Nanobody design against an HPF/RaiA family protein

The target is an HPF/RaiA family ribosome-associated protein from Alphaproteobacteria.

Target sequence: MFIQIHADNQIPSDNDRDTRLEEQIRQRLARFEGRITDVEVHVSDINGPRGGNADLRCSMEARINGIPPVAAIDEGNNIDRAVIGAAKKVVRAIDHQLGKLGDRKGH

Starting nanobody, numbered sequentially along the chain: QVQLVETGGGLVQAGGSLRLSCAASGRTFSIIYMAWFRQAPGTEREFVALIGWAGGTYYADSVKGRFVISRDNDKNMAYLQMNSLKSEDTAIYYCGASTASDVSGMYKPESVDYWGQGTQVTVSS

Predicted starting complex, target first:
Amino acid sequence: MFIQIHADNQIPSDNDRDTRLEEQIRQRLARFEGRITDVEVHVSDINGPRGGNADLRCSMEARINGIPPVAAIDEGNNIDRAVIGAAKKVVRAIDHQLGKLGDRKGH
Amino acid sequence: QVQLVETGGGLVQAGGSLRLSCAASGRTFSIIYMAWFRQAPGTEREFVALIGWAGGTYYADSVKGRFVISRDNDKNMAYLQMNSLKSEDTAIYYCGASTASDVSGMYKPESVDYWGQGTQVTVSS
């Protein structure tokens, strides 16, 4: 699968971080790798006056053969928490979609 | 809170084209999916197309190859280009939006978080 991480201009570039995040995403999505073509990741800095204590938002979209794209958003006080949180939501959403296909045939 | 307003409906001859627009306002930063549904009289609202925030698309079989969904995140707009229109495409078209990660919410009307008011498309033979 092809993983593409984009961060807003206000977020400093960090090649070691991006490599680590890509590995974390790939590891969590590994069992779907034969079905996922692309994963788009966008990280932004949020300064919402009414938000919680979260400073960062991650939007993630996985494009999957044979089913609609799966997307999720999560927030965290650092980039790792936001990205990993979004990845966990994407995993749950893929499982839910695939479980629905299985449930059409099963109990 | 999100508000959706559809435009671009109207009367068109079979084989013709229309472009629908959906303008989102309010807390639009949380919108994950945008979608189009349609409803003919006496039927349930049915799925037409969806688009994720990064541009991934999915279509109902009945419109695949004829309709193209697109999205402009900077303008908070979604579009539905409808080509090769048929009389069975006659319906009220609704824009829908979801903030939930579960994409199944965009297939079923009861799971859509926000709806527009709808715009009529009438295809004459």
């Amino acid at each position: 699968m092809f993983i593409q991480i984009h961060a807003d201009n206000q977020i400093p570039s960090d090649n070691d971080r991006d490599t680590r995040l890509e590995e974390q995403i790939r590891q969590r999505l590994a069992r779907f790798e034969g079905r996922i073509t692309d994963v788009e990741v966008h990280v932004s800095d949020i300064n919402g006056p009414r938000g919680g204590n979260a400073d960062l938002r991650c939007s993630m979209e996985a494009r999957i053969n044979g089913i609609p794209p799966v997307a999720a958003i999560d927030e965290g006080n650092n980039i790792d928490r936001a990205v990993i949180g979004a990845a966990k939501k994407v995993v749950r959403a893929i499982d839910h979609q695939l479980g629905k296909l299985g449930d059409r045939k099963g109990h | 809170q999100v508000q959706l307003v559809e435009t671009g409906g109207g009367l068109v001859q079979a084989g013709g084209s229309l472009r629908l627009s959906c303008a989102a306002s309010g807390r639009t930063f949380s919108i994950i999916y945008m979608a189009w549904f349609r409803q003919a009289p006496g039927t349930e609202r049915e799925f037409v197309a969806l688009i994720g925030w990064a541009g991934g698309t999915y279509y109902a079989d009945s419109v695949k190859g004829r309709f193209v969904i697109s999205r402009d995140n900077d303008k908070n707009m979604a579009y539905l280009q409808m080509n090769s229109l048929k009389s069975e495409d006659t319906a009220i078209y609704y824009c829908g939006a979801s903030t939930a990660s579960d994409v199944s919410g965009m297939y079923k009307p009861e799971s859509v978080d926000y709806w527009g008011q709808g715009t009529q498309v009438t295809v004459s033979s």

All structures and effects on binding here are computed predictions, not measurements.

1. The first design changes the binder's I to L at position 32, A to G at 54, Y to L at 58 and Y to G at 107. It is a far poorer predicted binder than the start. The original side chains rest on the target: I32 on A71 and I73, A54 on E40 and E61, and both tyrosines on P68. Trimming them may cost packing, but the variant has no reliable pose, and no single substitution can be blamed.

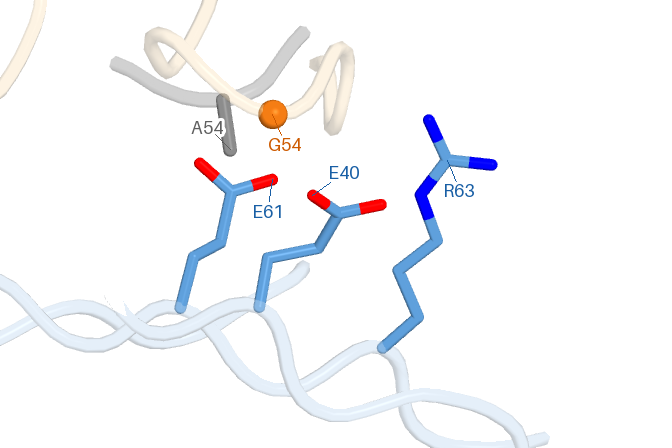
A to G at position 54, with the old residue gray, the new one orange and target E40, E61 and R63 blue. In every panel, a dashed line is a polar contact in that particular model; the text counts only contacts that most of the models share.

2. Next come R to K at position 27, S to A at 30, G to Y at 52 and D to Y at 102. The modelled interaction gets much weaker. Of the original residues, only G52 reaches the target, grazing E61. Tyrosine may not fit there, though the new pose is too uncertain to tell.

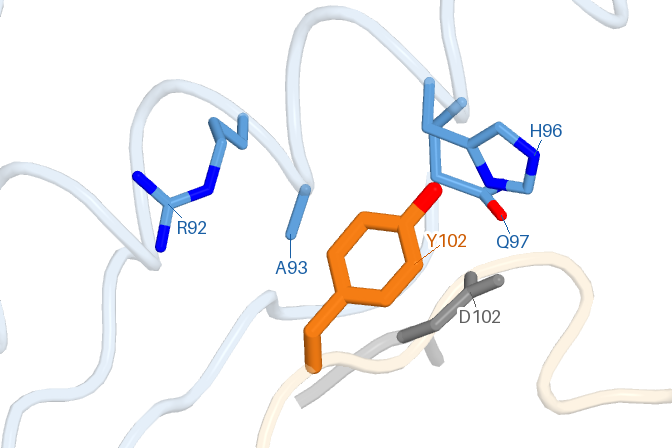
D to Y at position 102, overlaid on the earlier pose beside target R92, A93, H96 and Q97.

3. Y to F at position 33 gives a better predicted binder, which becomes the running best. The tyrosine hydrogen-bonds to the backbone of target P69 and A71 and lies against A71, while phenylalanine packs along P69, V70 and A71. Binder W53 also loses its hydrogen bond to the target's M60 backbone. A plain ring on this nonpolar stretch seems worth more than the lost bonds.

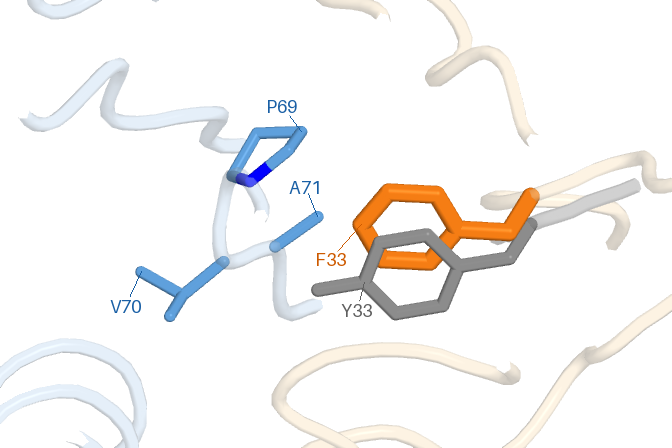
Y to F at position 33, with target P69, V70 and A71.

4. With Y to W at position 107, predicted binding is about the same, so the tyrosine stays. In the running best it touches target P68 and hydrogen-bonds to Q97. Tryptophan keeps only the P68 contact, suggesting that the bond is dispensable.

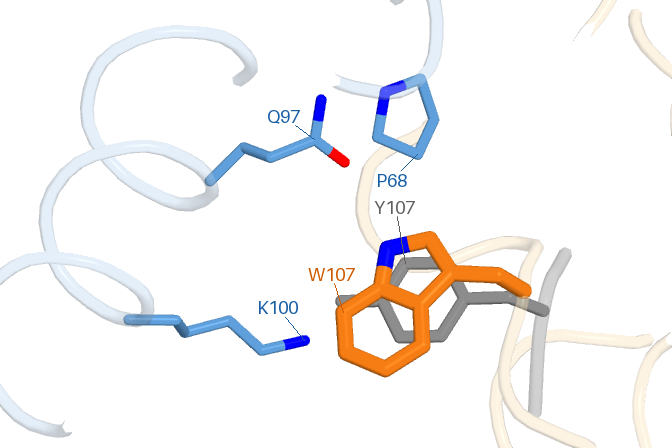
Y to W at position 107, with target P68, Q97 and K100.

5. This design pairs F to N at position 29 with I to L at 32. The modelled interaction gets stronger, and both are carried forward. F29 leans on target R57, whereas N29 hydrogen-bonds to it through its own backbone. Leucine keeps isoleucine's contacts with target A71 and I73 and adds A72, perhaps because branching farther from the backbone suits this strand. Either substitution could supply the gain.

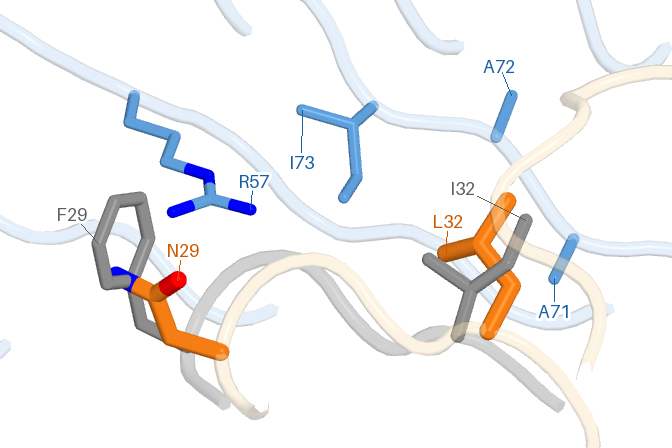
I to L at position 32 and F to N at 29, with target R57, A71, A72 and I73.

6. S to R at position 98 and S to Y at 101 leave the modelled interaction essentially unchanged, and neither is kept. Position 98 makes no lasting contact either way. S101 skims the target, while Y101 lies against its K89 and forms a main-chain hydrogen bond with I73. Binder G105 gains a similar bond with target P69. The contacts do not explain why these additions bring no benefit.

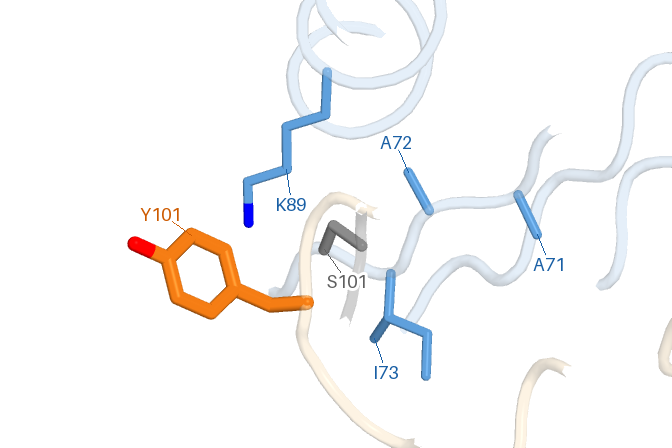
S to Y at position 101, with target A71, A72, I73 and K89.

7. Combining L to Y at position 32 with S to F at 104 makes a much poorer predicted binder. Y32 retains target I73 but loses A71 and A72. F104 lies against target A93 and H96, without serine's hydrogen bond to H96. The pose shifts, and binder W53 comes away from target E40 and M60, so the added bulk may be levering the binder out of place.

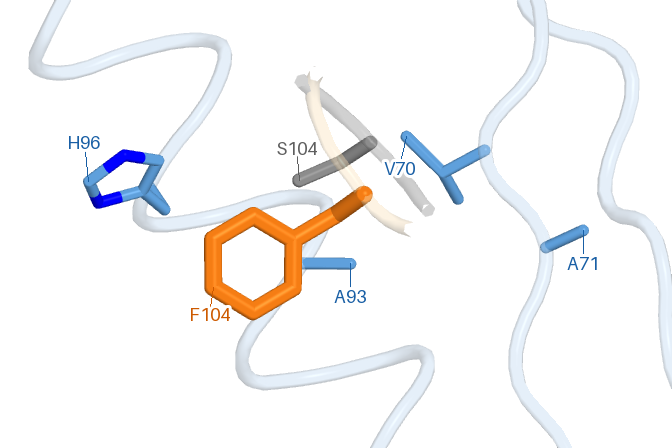
S to F at position 104, with the old binder overlaid on the new pose near target V70, A71, A93 and H96.

8. The substitutions here are A to P at position 54 and V to T at 103. Predicted binding falls sharply. V103 only brushes target V70 and A71, but the A54 backbone hydrogen-bonds to target E61 and R63. Proline lacks an amide hydrogen and restricts loop shape, making it a plausible cause, although there is no dependable pose to check.

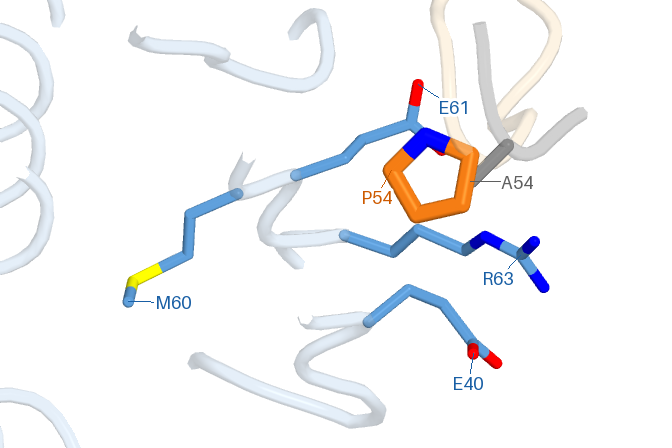
A to P at position 54, overlaid on the earlier pose beside target E40, M60, E61 and R63.

9. After G to R at position 56, the modelled interaction gets far weaker. Arginine forms salt bridges with target D38 and E40 and rests on E61, but sits near the target's positive R63. Glycine's backbone bond to E61 disappears, as does the bond from binder A54 to R63. The salt bridges apparently cannot make up for repulsion and disturbed backbone bonding.

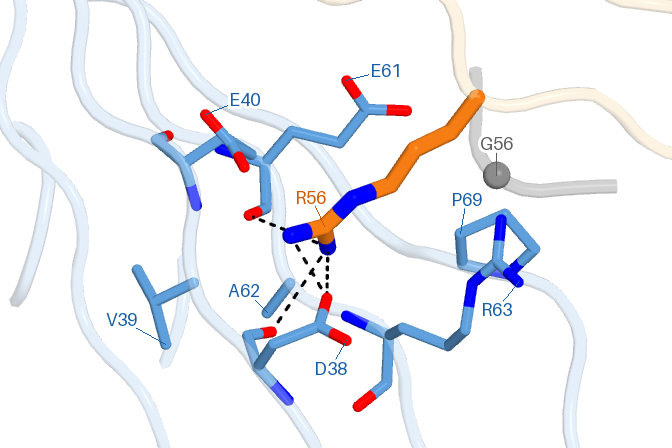
G to R at position 56, with target residues including D38, E40, E61 and R63.

10. V to Y at position 103 makes little difference to predicted binding and is not retained. Valine's light touch on target V70 and A71 gives way to packing against helix residues A93 and H96. There seems to be room for a ring here, but little reward.

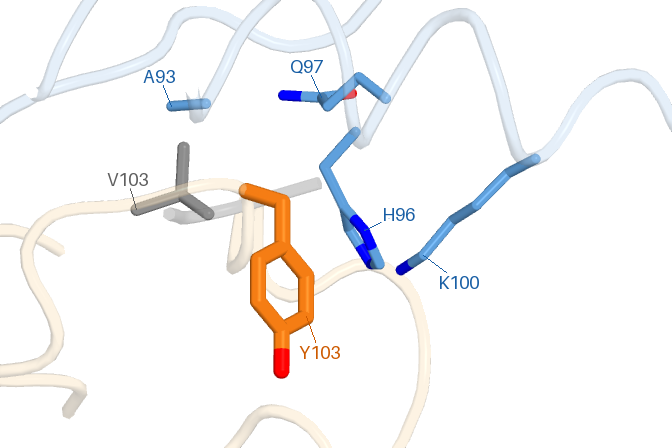
V to Y at position 103, with the old binder overlaid on the new pose near target A93, H96, Q97 and K100.

11. Changing G to N at position 52 and G to D at 55 yields a far poorer predicted binder. Both glycines lie close to target E61, and the variant cannot be placed with confidence. Side chains may crowd this CDR2 loop, and aspartate could also repel the glutamate.

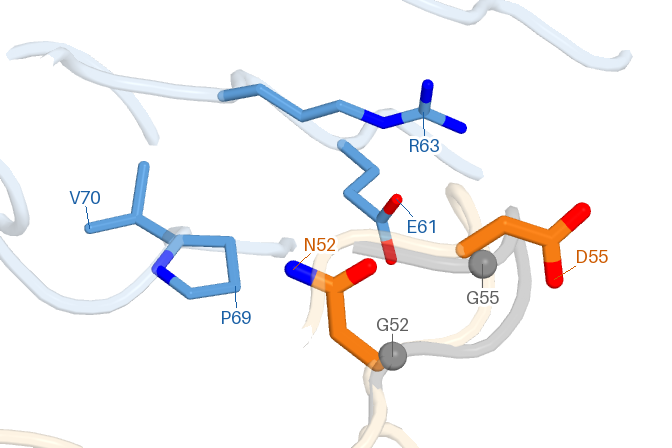
G to N at position 52 and G to D at 55, overlaid on the earlier pose beside target E61, R63, P69 and V70.

12. G to S at position 52 is tried alone, and the modelled interaction weakens greatly. Serine makes its own hydrogen bond to target E61, but the backbones of binder W53, A54 and G56 all lose theirs. Even a small side chain appears to disrupt the way this loop cradles the glutamate.

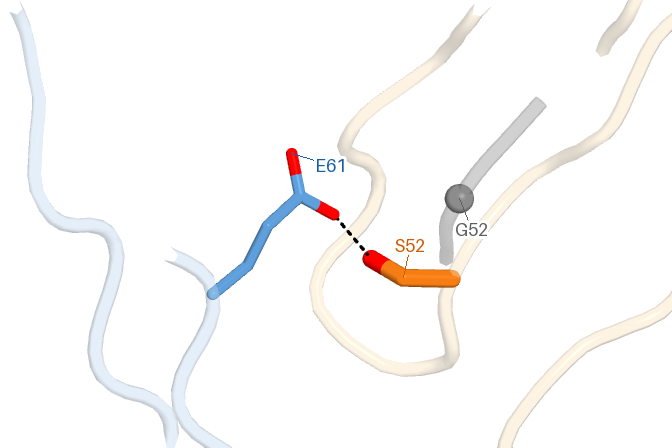
G to S at position 52, with target E61.

13. This design carries A to K at position 54 and Y to V at 58. It is predicted to bind much more weakly. No trustworthy pose emerges. Lysine might look suited to target E40 and E61, but it is long for alanine's place and R63 is nearby. Valine may also be too short to replace the ring against target I67 and P68.

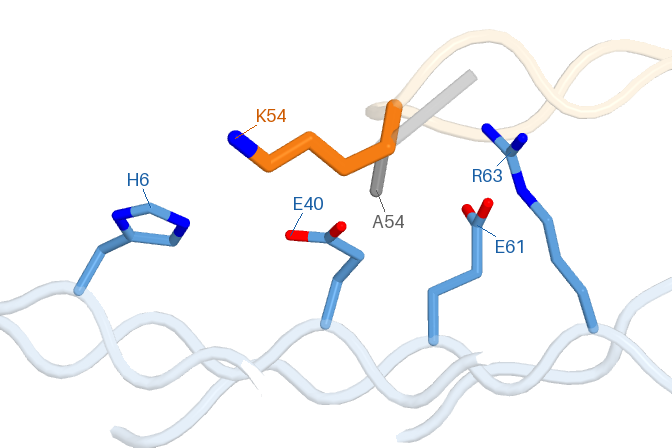
A to K at position 54, with target H6, E40, E61 and R63.

14. L to F at position 32, T to V at 57, Y to E at 58 and D to Y at 102 together make a far poorer predicted binder. T57 and D102 have only glancing contacts. Likelier causes are extra bulk against target A71 to I73, or a charge facing the target's nonpolar I67 and P68, but the uncertain pose leaves this open.

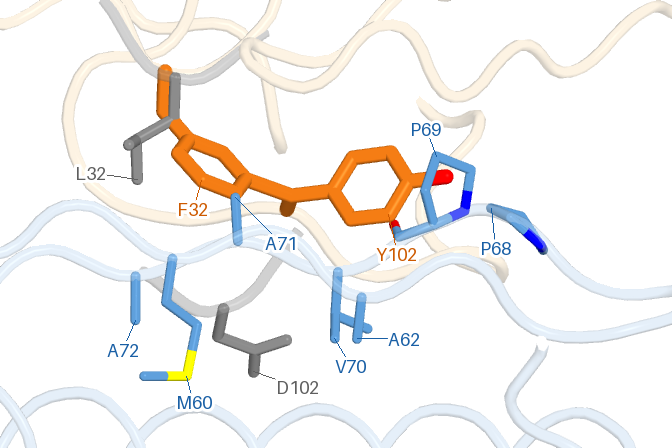
L to F at position 32 and D to Y at 102, overlaid on the earlier pose beside target M60, A62 and P68 to A72.

15. Next are S to R at position 30, L to V at 50, Y to W at 58 and Y to L at 107. The modelled interaction gets stronger, and all four enter the running best. Where serine hardly reaches the target, R30 lies against I73 and forms a salt bridge with E75, despite the target's nearby R57. W58 keeps target I67 and P68 and extends to G66. V50 and L107 give up contacts with target P69 and P68, respectively. The salt bridge and broader ring plausibly outweigh those losses, though neither is tested alone.

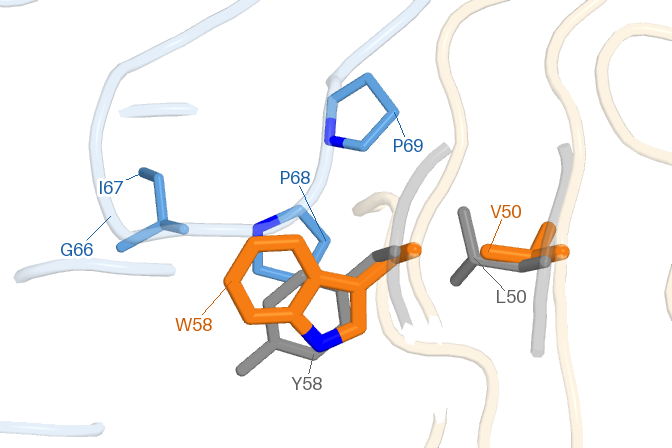
Y to W at position 58 and L to V at 50, with target G66, I67, P68 and P69.

16. With L to Y at position 32 and W to S at 53, predicted binding drops steeply. W53 spreads across target E40, V41, H42, S59, M60 and E61, a surface serine could hardly cover. However, the variant has no convincing pose, and Y32, also present in design 7, may share the blame.

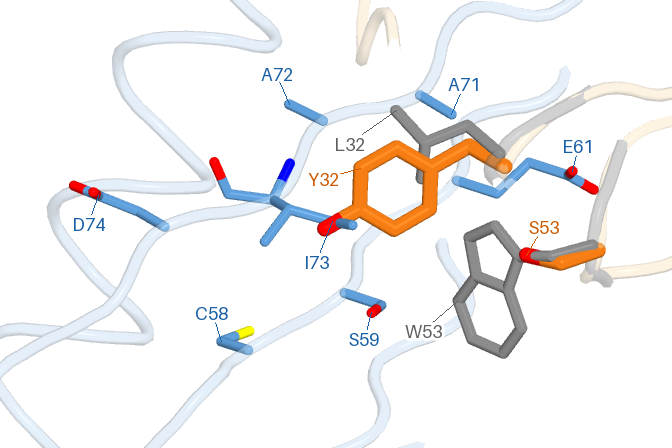
W to S at position 53 and L to Y at 32, overlaid on the earlier pose beside target residues including S59, E61, A71 and I73.

The overall best is design 15, a far better predicted binder than the start, with a confidently modelled interface. It combines the substitutions from designs 3, 5 and 15.

Final sequence: QVQLVETGGGLVQAGGSLRLSCAASGRTNRILFMAWFRQAPGTEREFVAVIGWAGGTWYADSVKGRFVISRDNDKNMAYLQMNSLKSEDTAIYYCGASTASDVSGMLKPESVDYWGQGTQVTVSS

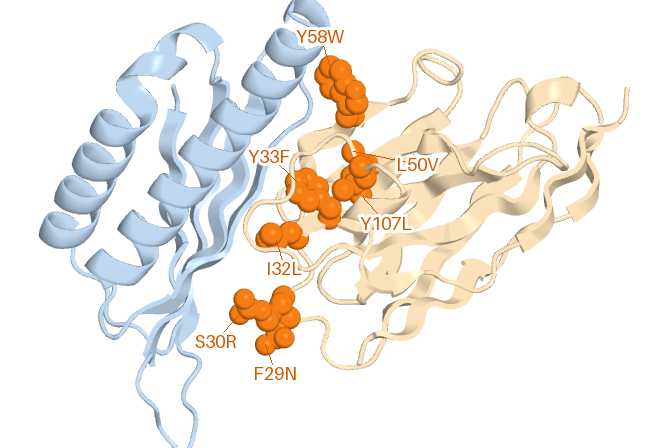
The final complex, with the target pale blue, the binder pale orange and side chains that differ from the start as orange spheres.

The predictions favor a binder whose CDR2 backbone hydrogen-bonds to target E61 and R63, with W53 covering the target's strands. Keep that loop's other residues small: glycine at 52 and 56, as single substitutions show, and probably A54 and G55. Around it, they favor nonpolar packing along target G66 to I73, with phenylalanine at binder position 33 and, judging from combined substitutions, leucine at 32 and a large aromatic at 58. Arginine at 30 can reach target E75.

Avoid trading CDR2 backbone bonds for side-chain hydrogen bonds or salt bridges. Aromatics at binder position 32 and nonaromatics at 58 appear only in much poorer predicted binders, though always alongside other substitutions. Larger rings at CDR3 positions 101, 103 and 107 bring no predicted gain in the designs tried.